Our target is a histidine phosphatase family protein from Bacteroidota, with this sequence: MKELYLIRHGETDLNKKGIVQGRGVNSSLNETGRRQAAQFHEQYKEAGFEKIYISSLLRTYESIEPFVQMDIPVERFAELDEISWGRHEGQVSGNSYREFHDLIKAWKQGQVSNRISGGESPLEVQERLQIFLKHLDQTEEKKVLICSHGRSMRILLCTLFNRTLQEMDAYPHHNLCLYVVRWDGHDARMIRENDLSHLHA

Our starting binder is a nanobody of 118 residues: QVQLQESGGGLVQAGGSLRLSCAASGSLFSLYNFGWYRQAPGKEREFVAAIASSGITYYADSVKGRFTISRDNAKNTVYLQMNSLKPEDTAVYYCAVGTYGIYDLDYWGQGTQVTVSS

Co-folded model of the target and the binder:
Amino acid sequence: MKELYLIRHGETDLNKKGIVQGRGVNSSLNETGRRQAAQFHEQYKEAGFEKIYISSLLRTYESIEPFVQMDIPVERFAELDEISWGRHEGQVSGNSYREFHDLIKAWKQGQVSNRISGGESPLEVQERLQIFLKHLDQTEEKKVLICSHGRSMRILLCTLFNRTLQEMDAYPHHNLCLYVVRWDGHDARMIRENDLSHLHA
Amino acid sequence: QVQLQESGGGLVQAGGSLRLSCAASGSLFSLYNFGWYRQAPGKEREFVAAIASSGITYYADSVKGRFTISRDNAKNTVYLQMNSLKPEDTAVYYCAVGTYGIYDLDYWGQGTQVTVSS
Repeated sequence: MKELYLIRHGETDLNKKGIVQGRGVNSSLNETGRRQAAQFHEQYKEAGFEKIYISSLLRTYESIEPFVQMDIPVERFAELDEISWGRHEGQVSGNSYREFHDLIKAWKQGQVSNRISGGESPLEVQERLQIFLKHLDQTEEKKVLICSHGRSMRILLCTLFNRTLQEMDAYPHHNLCLYVVRWDGHDARMIRENDLSHLHA
Repeated sequence: QVQLQESGGGLVQAGGSLRLSCAASGSLFSLYNFGWYRQAPGKEREFVAAIASSGITYYADSVKGRFTISRDNAKNTVYLQMNSLKPEDTAVYYCAVGTYGIYDLDYWGQGTQVTVSS
């Protein structure tokens, strides 16, 4: 039985602008994001994490950076990366809303293999997250911190709870939000959902 | 988890103006991106305007120059000022909120009817 602490990375300037980042954008936290990371650390520094997992993207490392000096092993998994948004990464135009709207609608209707050209589908993200979960099930650590991204975390939650991917938007999220899940390798139980109590404006 | 309440809809003559309001719950309002969408009978919901947590705004081509989105973080409220209204603007207007991409919204309000008579 493992206790999984799942967090979304802290705020970046692209988040603040409403611009999707995806797997292909390696942005840093902004000042607010660094404060969010520090606030999480202040509340959870004595939680007893045995291992920390992050994606390959800088913003996830920076979100757990306050824990680095605490002698807790940190491991990168590209499988934890955000969904790739393909040609829309790092930009917004007035004309792109139709493509996003149609894609999100299709996903909610069960068409979870659809993607922006050059990007990833929710199904493809789930497949790589299952690789991460197989690794996690083979490890001895019981209490672990996992820092991932907004879309990938919601797909991970669907996978942990055996929910269909069309339901991923049922999970609320914010930068540095916390989910706590108990997981035995097969079944999951929600302990905390979208906990923001460590964040102060 | 976030609750949204739209107001300010109604009947207005072509060329007139309306201001829609969207009151949002929660202490983290300033971190949210907000959008206004509309749906006419028998048509799909379409994008109208959005405002990021930074204050940067985005507009559909059909409303540029006529509509203005704004936010008041002290009042936890988003506004849509609609000027030079046309019969084509008749729809139910929805407020939406998210913490991700500007077009990727997590929560939606109940909607408010706007009717523009010719």

All the structures and binding outcomes here are computed by a model, and none has been measured. Residues are numbered sequentially along each chain, not by an antibody scheme.

The site is a patch of loops and helices. In the starting model, the binder's CDR1 lies against target His174 and Leu196, while CDR2 follows target Lys16 and Lys17. CDR3 reaches target Arg8, Trp85, Arg151, Arg154 and the stretch from Val92 to Phe100. Each trial changes the best design so far, which we call the incumbent, and is judged against it.

Trial 1 changes binder Tyr32 to Asp, in CDR1, and the variant is predicted to bind far worse. The tyrosine rests against target His174. With aspartate, the model cannot place the binder reliably, so we have no new contacts to inspect. A short, charged side chain is probably a poor substitute for a ring against that histidine. We keep Tyr32.

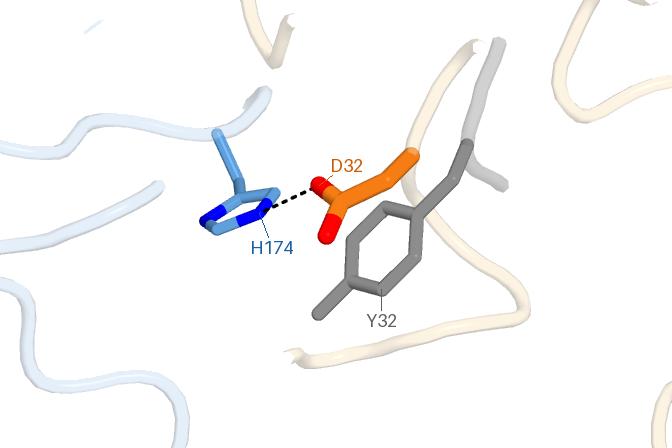
Binder Tyr32 to Asp beside target His174, with the old side chain in gray, the new one in orange and the target in blue. These views use one predicted model apiece and draw its polar contacts as dashes; the text follows the consensus of the predictions, so the two can differ.

Trial 2 takes binder Tyr100 to Asn, in CDR3, and comes out far behind in the prediction. The tyrosine fits against target Val20, Glu82, Trp85 and Gly150, and hydrogen bonds to Glu82 and Trp85. Again the variant yields no trustworthy complex. A small, neutral amide seems to give up that packing and offer little in exchange. The starting design remains the incumbent.

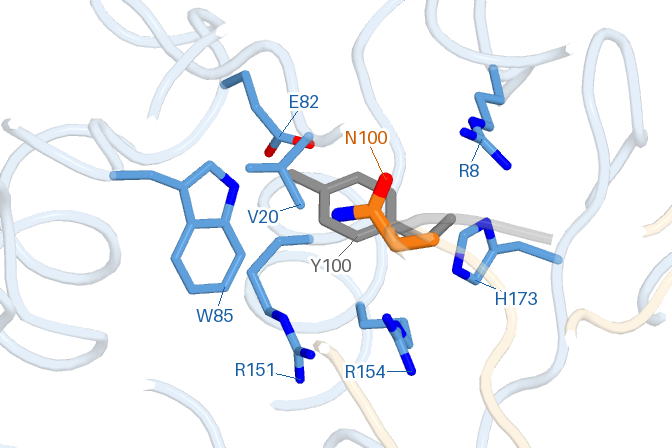
Binder Tyr100 to Asn among target Arg8, Val20, Glu82 and Trp85.

In trial 3 we go from binder Ile102 to Val, also in CDR3, and this design is predicted to bind better. Both residues lie against target Gly18 and share a backbone hydrogen bond with it. Elsewhere, binder Leu28 picks up target Leu199, and binder Thr99 loses a hydrogen bond to the backbone of target His173. These contacts do not clearly explain why removing one carbon helps. Val102 is carried forward.

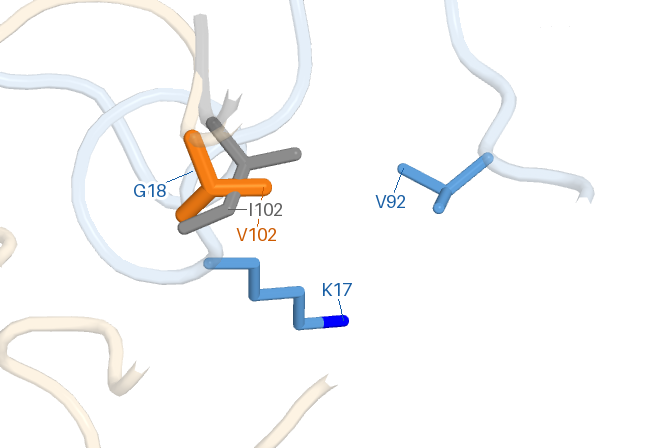
Binder Ile102 to Val with target Lys17, Gly18 and Val92.

Trial 4 moves one residue along, changing binder Tyr103 to Val. The prediction puts it far behind. Tyrosine spreads its ring across target Val92, Ser96, Tyr97 and Phe100, whereas the valine variant finds no dependable binding position. Valine is hydrophobic but presumably too short to cover this partly aromatic surface, and Tyr103 stays.

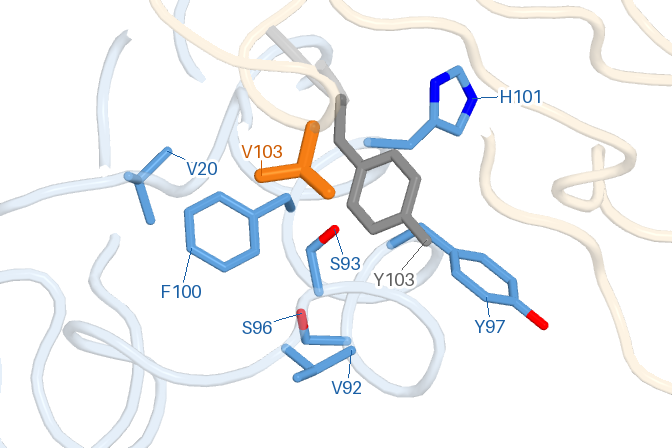
Binder Tyr103 to Val facing target Val92, Ser96, Tyr97 and Phe100.

Trial 5 is binder Ser53 to Lys, in CDR2, and it comes out ahead in the prediction. Serine hydrogen bonds to the backbone of target Lys16. Lysine trades that for a salt bridge with target Glu11 and a hydrogen bond to target Asn175. Other contacts shift too: binder Arg45 meets target His101, for example, and binder Ser54 loses its backbone-to-backbone bond with target Lys16. The likeliest benefit is that a long, positive side chain reaches partners that serine cannot. Lys53 joins the incumbent.

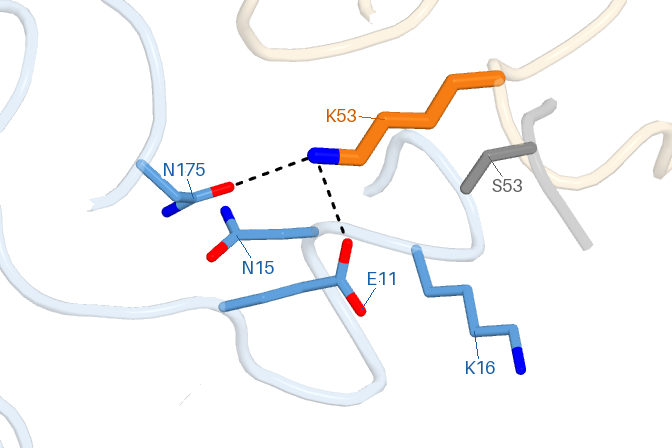
Binder Ser53 to Lys with target Glu11, Asn15, Lys16 and Asn175.

With trial 6, binder Tyr103 to Phe, the design is predicted to bind worse. The ring still meets target Val92, Tyr97 and Phe100. But without the hydroxyl, it loses a hydrogen bond to the backbone of target Ser93, and the contact with Ser96 goes as well. This suggests that the site uses tyrosine's polar tip along with its ring. We retain tyrosine.

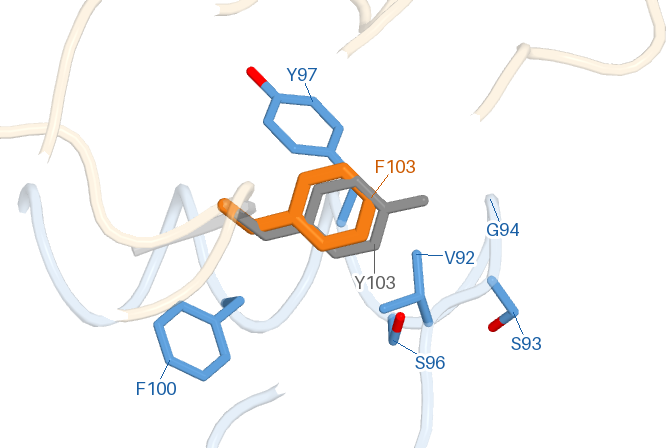
Binder Tyr103 to Phe near target Val92, Ser93, Ser96, Tyr97 and Phe100.

Trial 7 changes binder Ser54 to Val, in CDR2, and predicted binding is much worse. Valine still touches target Lys16 but cannot make serine's hydrogen bond to its backbone. Farther away, binder Leu28 and Tyr32 lose target His174, and binder Thr99 loses its backbone bond to target Arg8. A branched side chain may fit this turn badly enough to disturb the other loops. The incumbent stands.

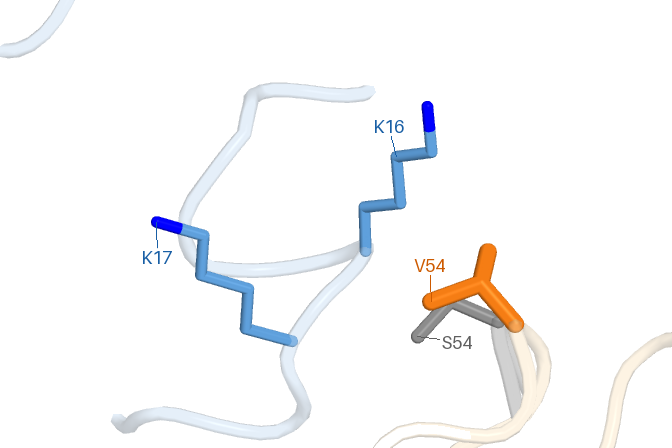
Binder Ser54 to Val beside target Lys16 and Lys17.

Trial 8 takes the same binder residue, Ser54, to Gly, and the result is predicted to bind better. The side-chain hydrogen bond to target Lys16 gives way to one directly between the backbones. Next door, binder Lys53 settles against target Asn15 and Lys16, although a few contacts elsewhere disappear. Glycine, small and flexible, plausibly lets the loop sit closer. We carry Gly54 forward.

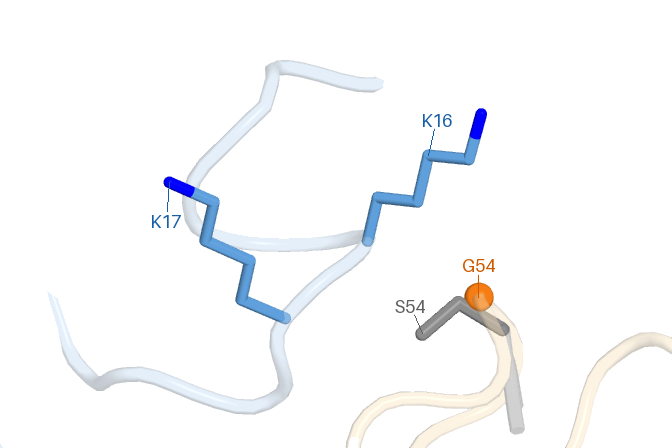
Binder Ser54 to Gly beside target Lys16 and Lys17.

Trial 9 makes three binder substitutions: Ala52 to Ser in CDR2, with Thr99 to Ser and Tyr100 to Asp in CDR3. Together they come out ahead in the prediction. Ser52 keeps alanine's contact with target Lys17 and adds a hydrogen bond to the backbone of target Lys16. Ser99 retains the bonds to target Arg8 and the His173 backbone, adds another to His173, and shifts its packing from His174 to His173.

Binder Asp100 gives up the tyrosine's packing and hydrogen bonds for a salt bridge with target Arg8, though it sits near the like charge of target Glu82. That bridge may provide compensation that neutral asparagine could not in trial 2. We cannot credit any one substitution, and all three enter the incumbent.

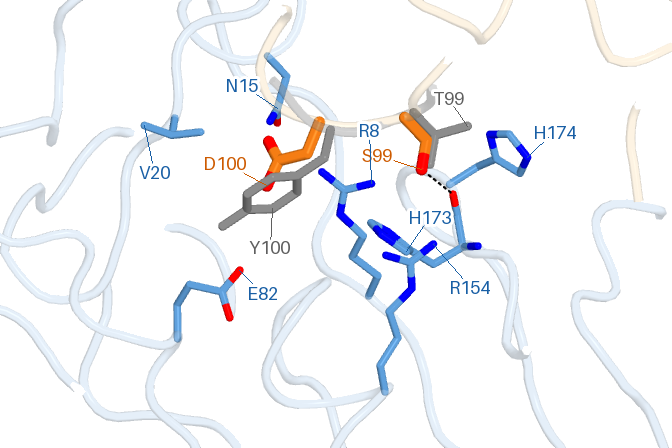
Binder Tyr100 to Asp and Thr99 to Ser with target Arg8, Glu82, His173 and His174.

Trial 10 combines binder Ser52 to Trp, Tyr103 to Phe and Asp104 to Tyr, spanning CDR2 and CDR3. This set is predicted to bind far worse. Trp52 lies on target Gly18, without serine's bond to Lys16. Phe103 touches only target Ser93 and Phe100 and makes no hydrogen bond. Tyr104 exchanges a salt bridge with target Arg151 for contact with target Ile104 and Arg154. The whole binder shifts, and its Val102 loses the backbone bond to target Gly18. Added bulk and lost polar contacts could both contribute, and none of the three is kept.

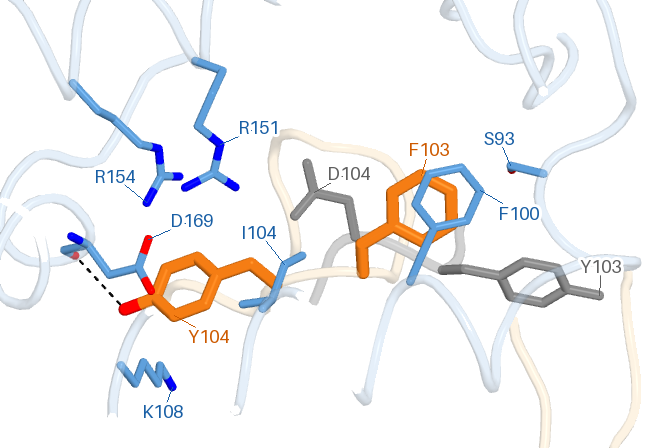
Binder Tyr103 to Phe and Asp104 to Tyr with target Ser93, Phe100, Ile104, Arg151 and Arg154.

Trial 11 returns binder Gly54 to Ser, and it comes out behind in the prediction. Serine again touches target Lys16 and bonds to it through the hydroxyl. But the bond between backbones is lost, and binder Lys53 no longer rests on target Asn15 and Lys16. This mirrors trial 8 and supports the idea that a close backbone approach matters here. Glycine stays.

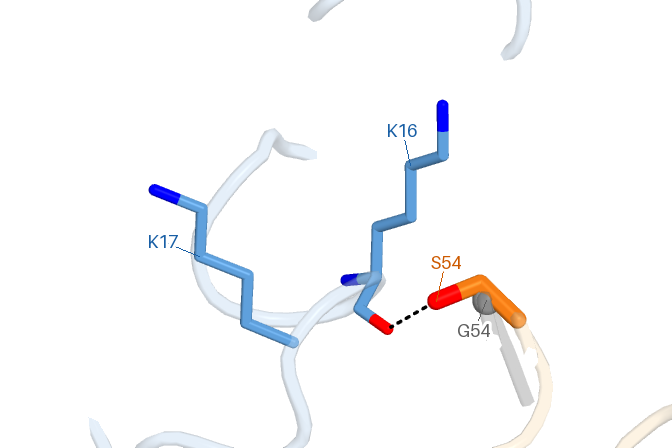
Binder Gly54 to Ser next to target Lys16 and Lys17.

In trial 12, changing binder Tyr58 to Phe in CDR2 makes predicted binding worse. Both rings contact target Val92, but only tyrosine can hydrogen bond to the backbone of target Lys17. With no other contact changing, that bond is the likely difference, and we keep Tyr58.

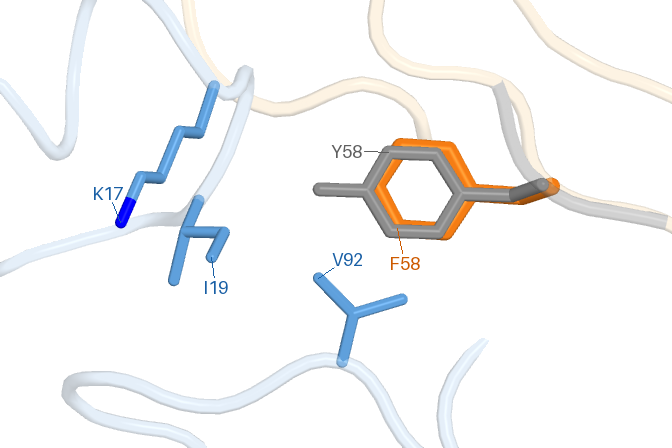
Binder Tyr58 to Phe with target Lys17, Ile19 and Val92.

Trial 13, binder Asp104 to Glu, comes out about level in the prediction. Either acid forms the salt bridge from CDR3 to target Arg151, and the longer glutamate also reaches target Trp85. The charge appears to matter more than the exact length. The incumbent keeps Asp104.

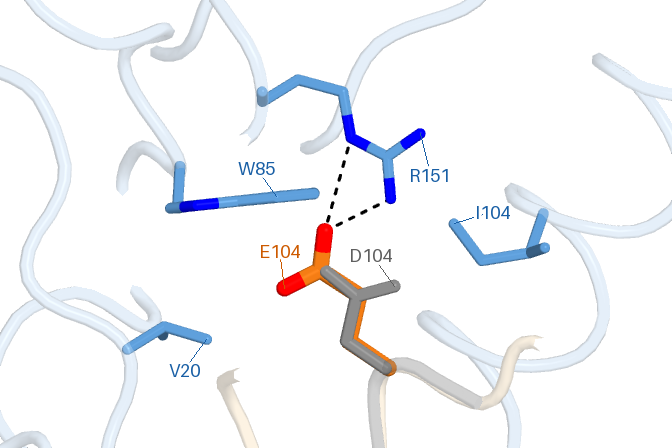
Binder Asp104 to Glu with target Val20, Trp85, Ile104 and Arg151.

Trial 14 changes binder Leu28 to Tyr, in CDR1, and is predicted to bind about as well as the incumbent. Both side chains lie against target His174 and Leu196. The ring and hydroxyl find no additional partner, which may be why little changes. Leu28 remains.

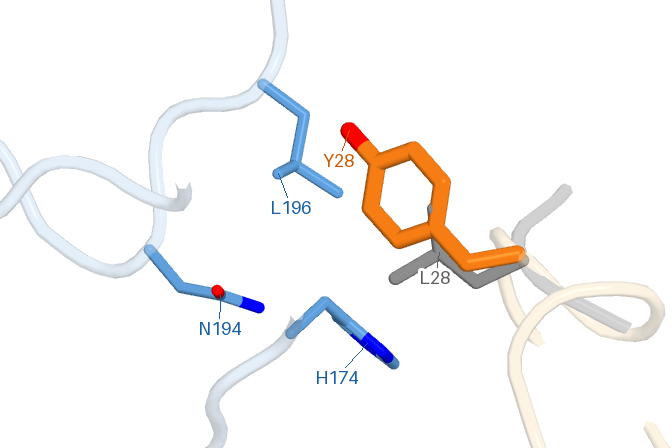
Binder Leu28 to Tyr near target His174, Asn194 and Leu196.

Trial 15 brings together binder Ser52 to Ala, Tyr58 to Asn and Asp100 to Asn. In the prediction, it falls far behind. Ala52 still contacts target Lys17 but loses the hydrogen bond to Lys16. Asn58 only grazes target Val92 and makes no bond to Lys17. Asn100 loses the salt bridge, leaving glancing contacts with target Arg8 and the residues around it. We cannot divide the loss among the three, although both trials with asparagine at position 100 fare badly. The incumbent is unchanged.

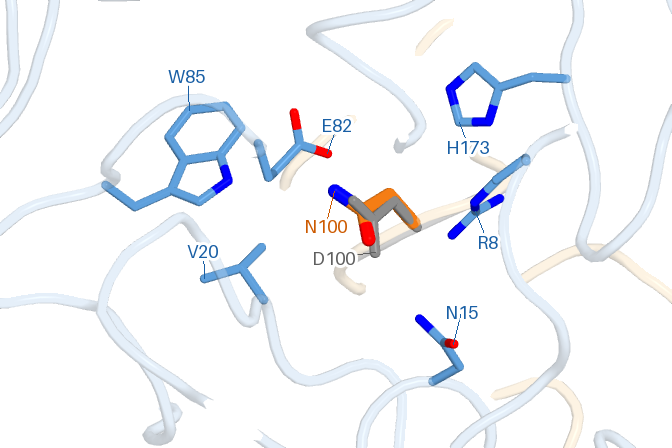
Binder Asp100 to Asn among target Arg8, Asn15, Val20, Glu82, Trp85 and His173.

The best design overall is therefore the one from trial 9. It carries Ala52 to Ser, Ser53 to Lys, Ser54 to Gly, Thr99 to Ser, Tyr100 to Asp and Ile102 to Val. It is predicted to bind far better than the start, and the model is confident of its interface.

Here is its sequence: QVQLQESGGGLVQAGGSLRLSCAASGSLFSLYNFGWYRQAPGKEREFVAAISKGGITYYADSVKGRFTISRDNAKNTVYLQMNSLKPEDTAVYYCAVGSDGVYDLDYWGQGTQVTVSS

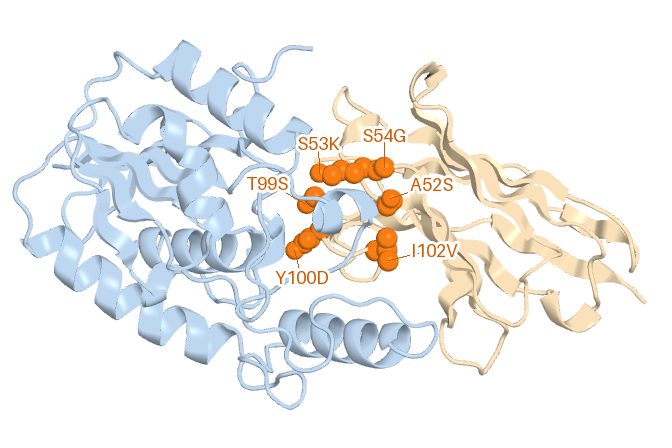
The whole final complex, with the target in pale blue, the binder in pale orange and the side chains that differ from the start as orange spheres.

So what does this target want from a binder? In CDR2, the predictions favor hydrogen bonds to the backbone of target Lys16 and Lys17. Glycine at binder position 54 and tyrosine at 58 supply them, as does serine at 52, though that position changes only in combinations. A long, positive side chain at binder position 53 reaches target Glu11.

In CDR3, the predictions favor acids facing the target's arginines: binder Asp100 at Arg8, and either Asp or Glu at binder position 104 for Arg151. Asp100 is supported only in company with Ser52 and Ser99, and binder Asp106, which pairs with target Arg154, is untested. Valine is preferred to isoleucine at binder position 102, and position 103 does best with both the ring and the hydroxyl of tyrosine. In CDR1, Tyr32 suits target His174, while position 28 accepts leucine or tyrosine.

The predictions advise against aspartate at binder position 32, valine at 54 or 103, asparagine at 100, and removing the hydroxyl from Tyr58 or Tyr103. They favor a binder that sits close to the target's backbone, pairs with its charges, and keeps the tyrosines at 58 and 103 that both pack and hydrogen bond.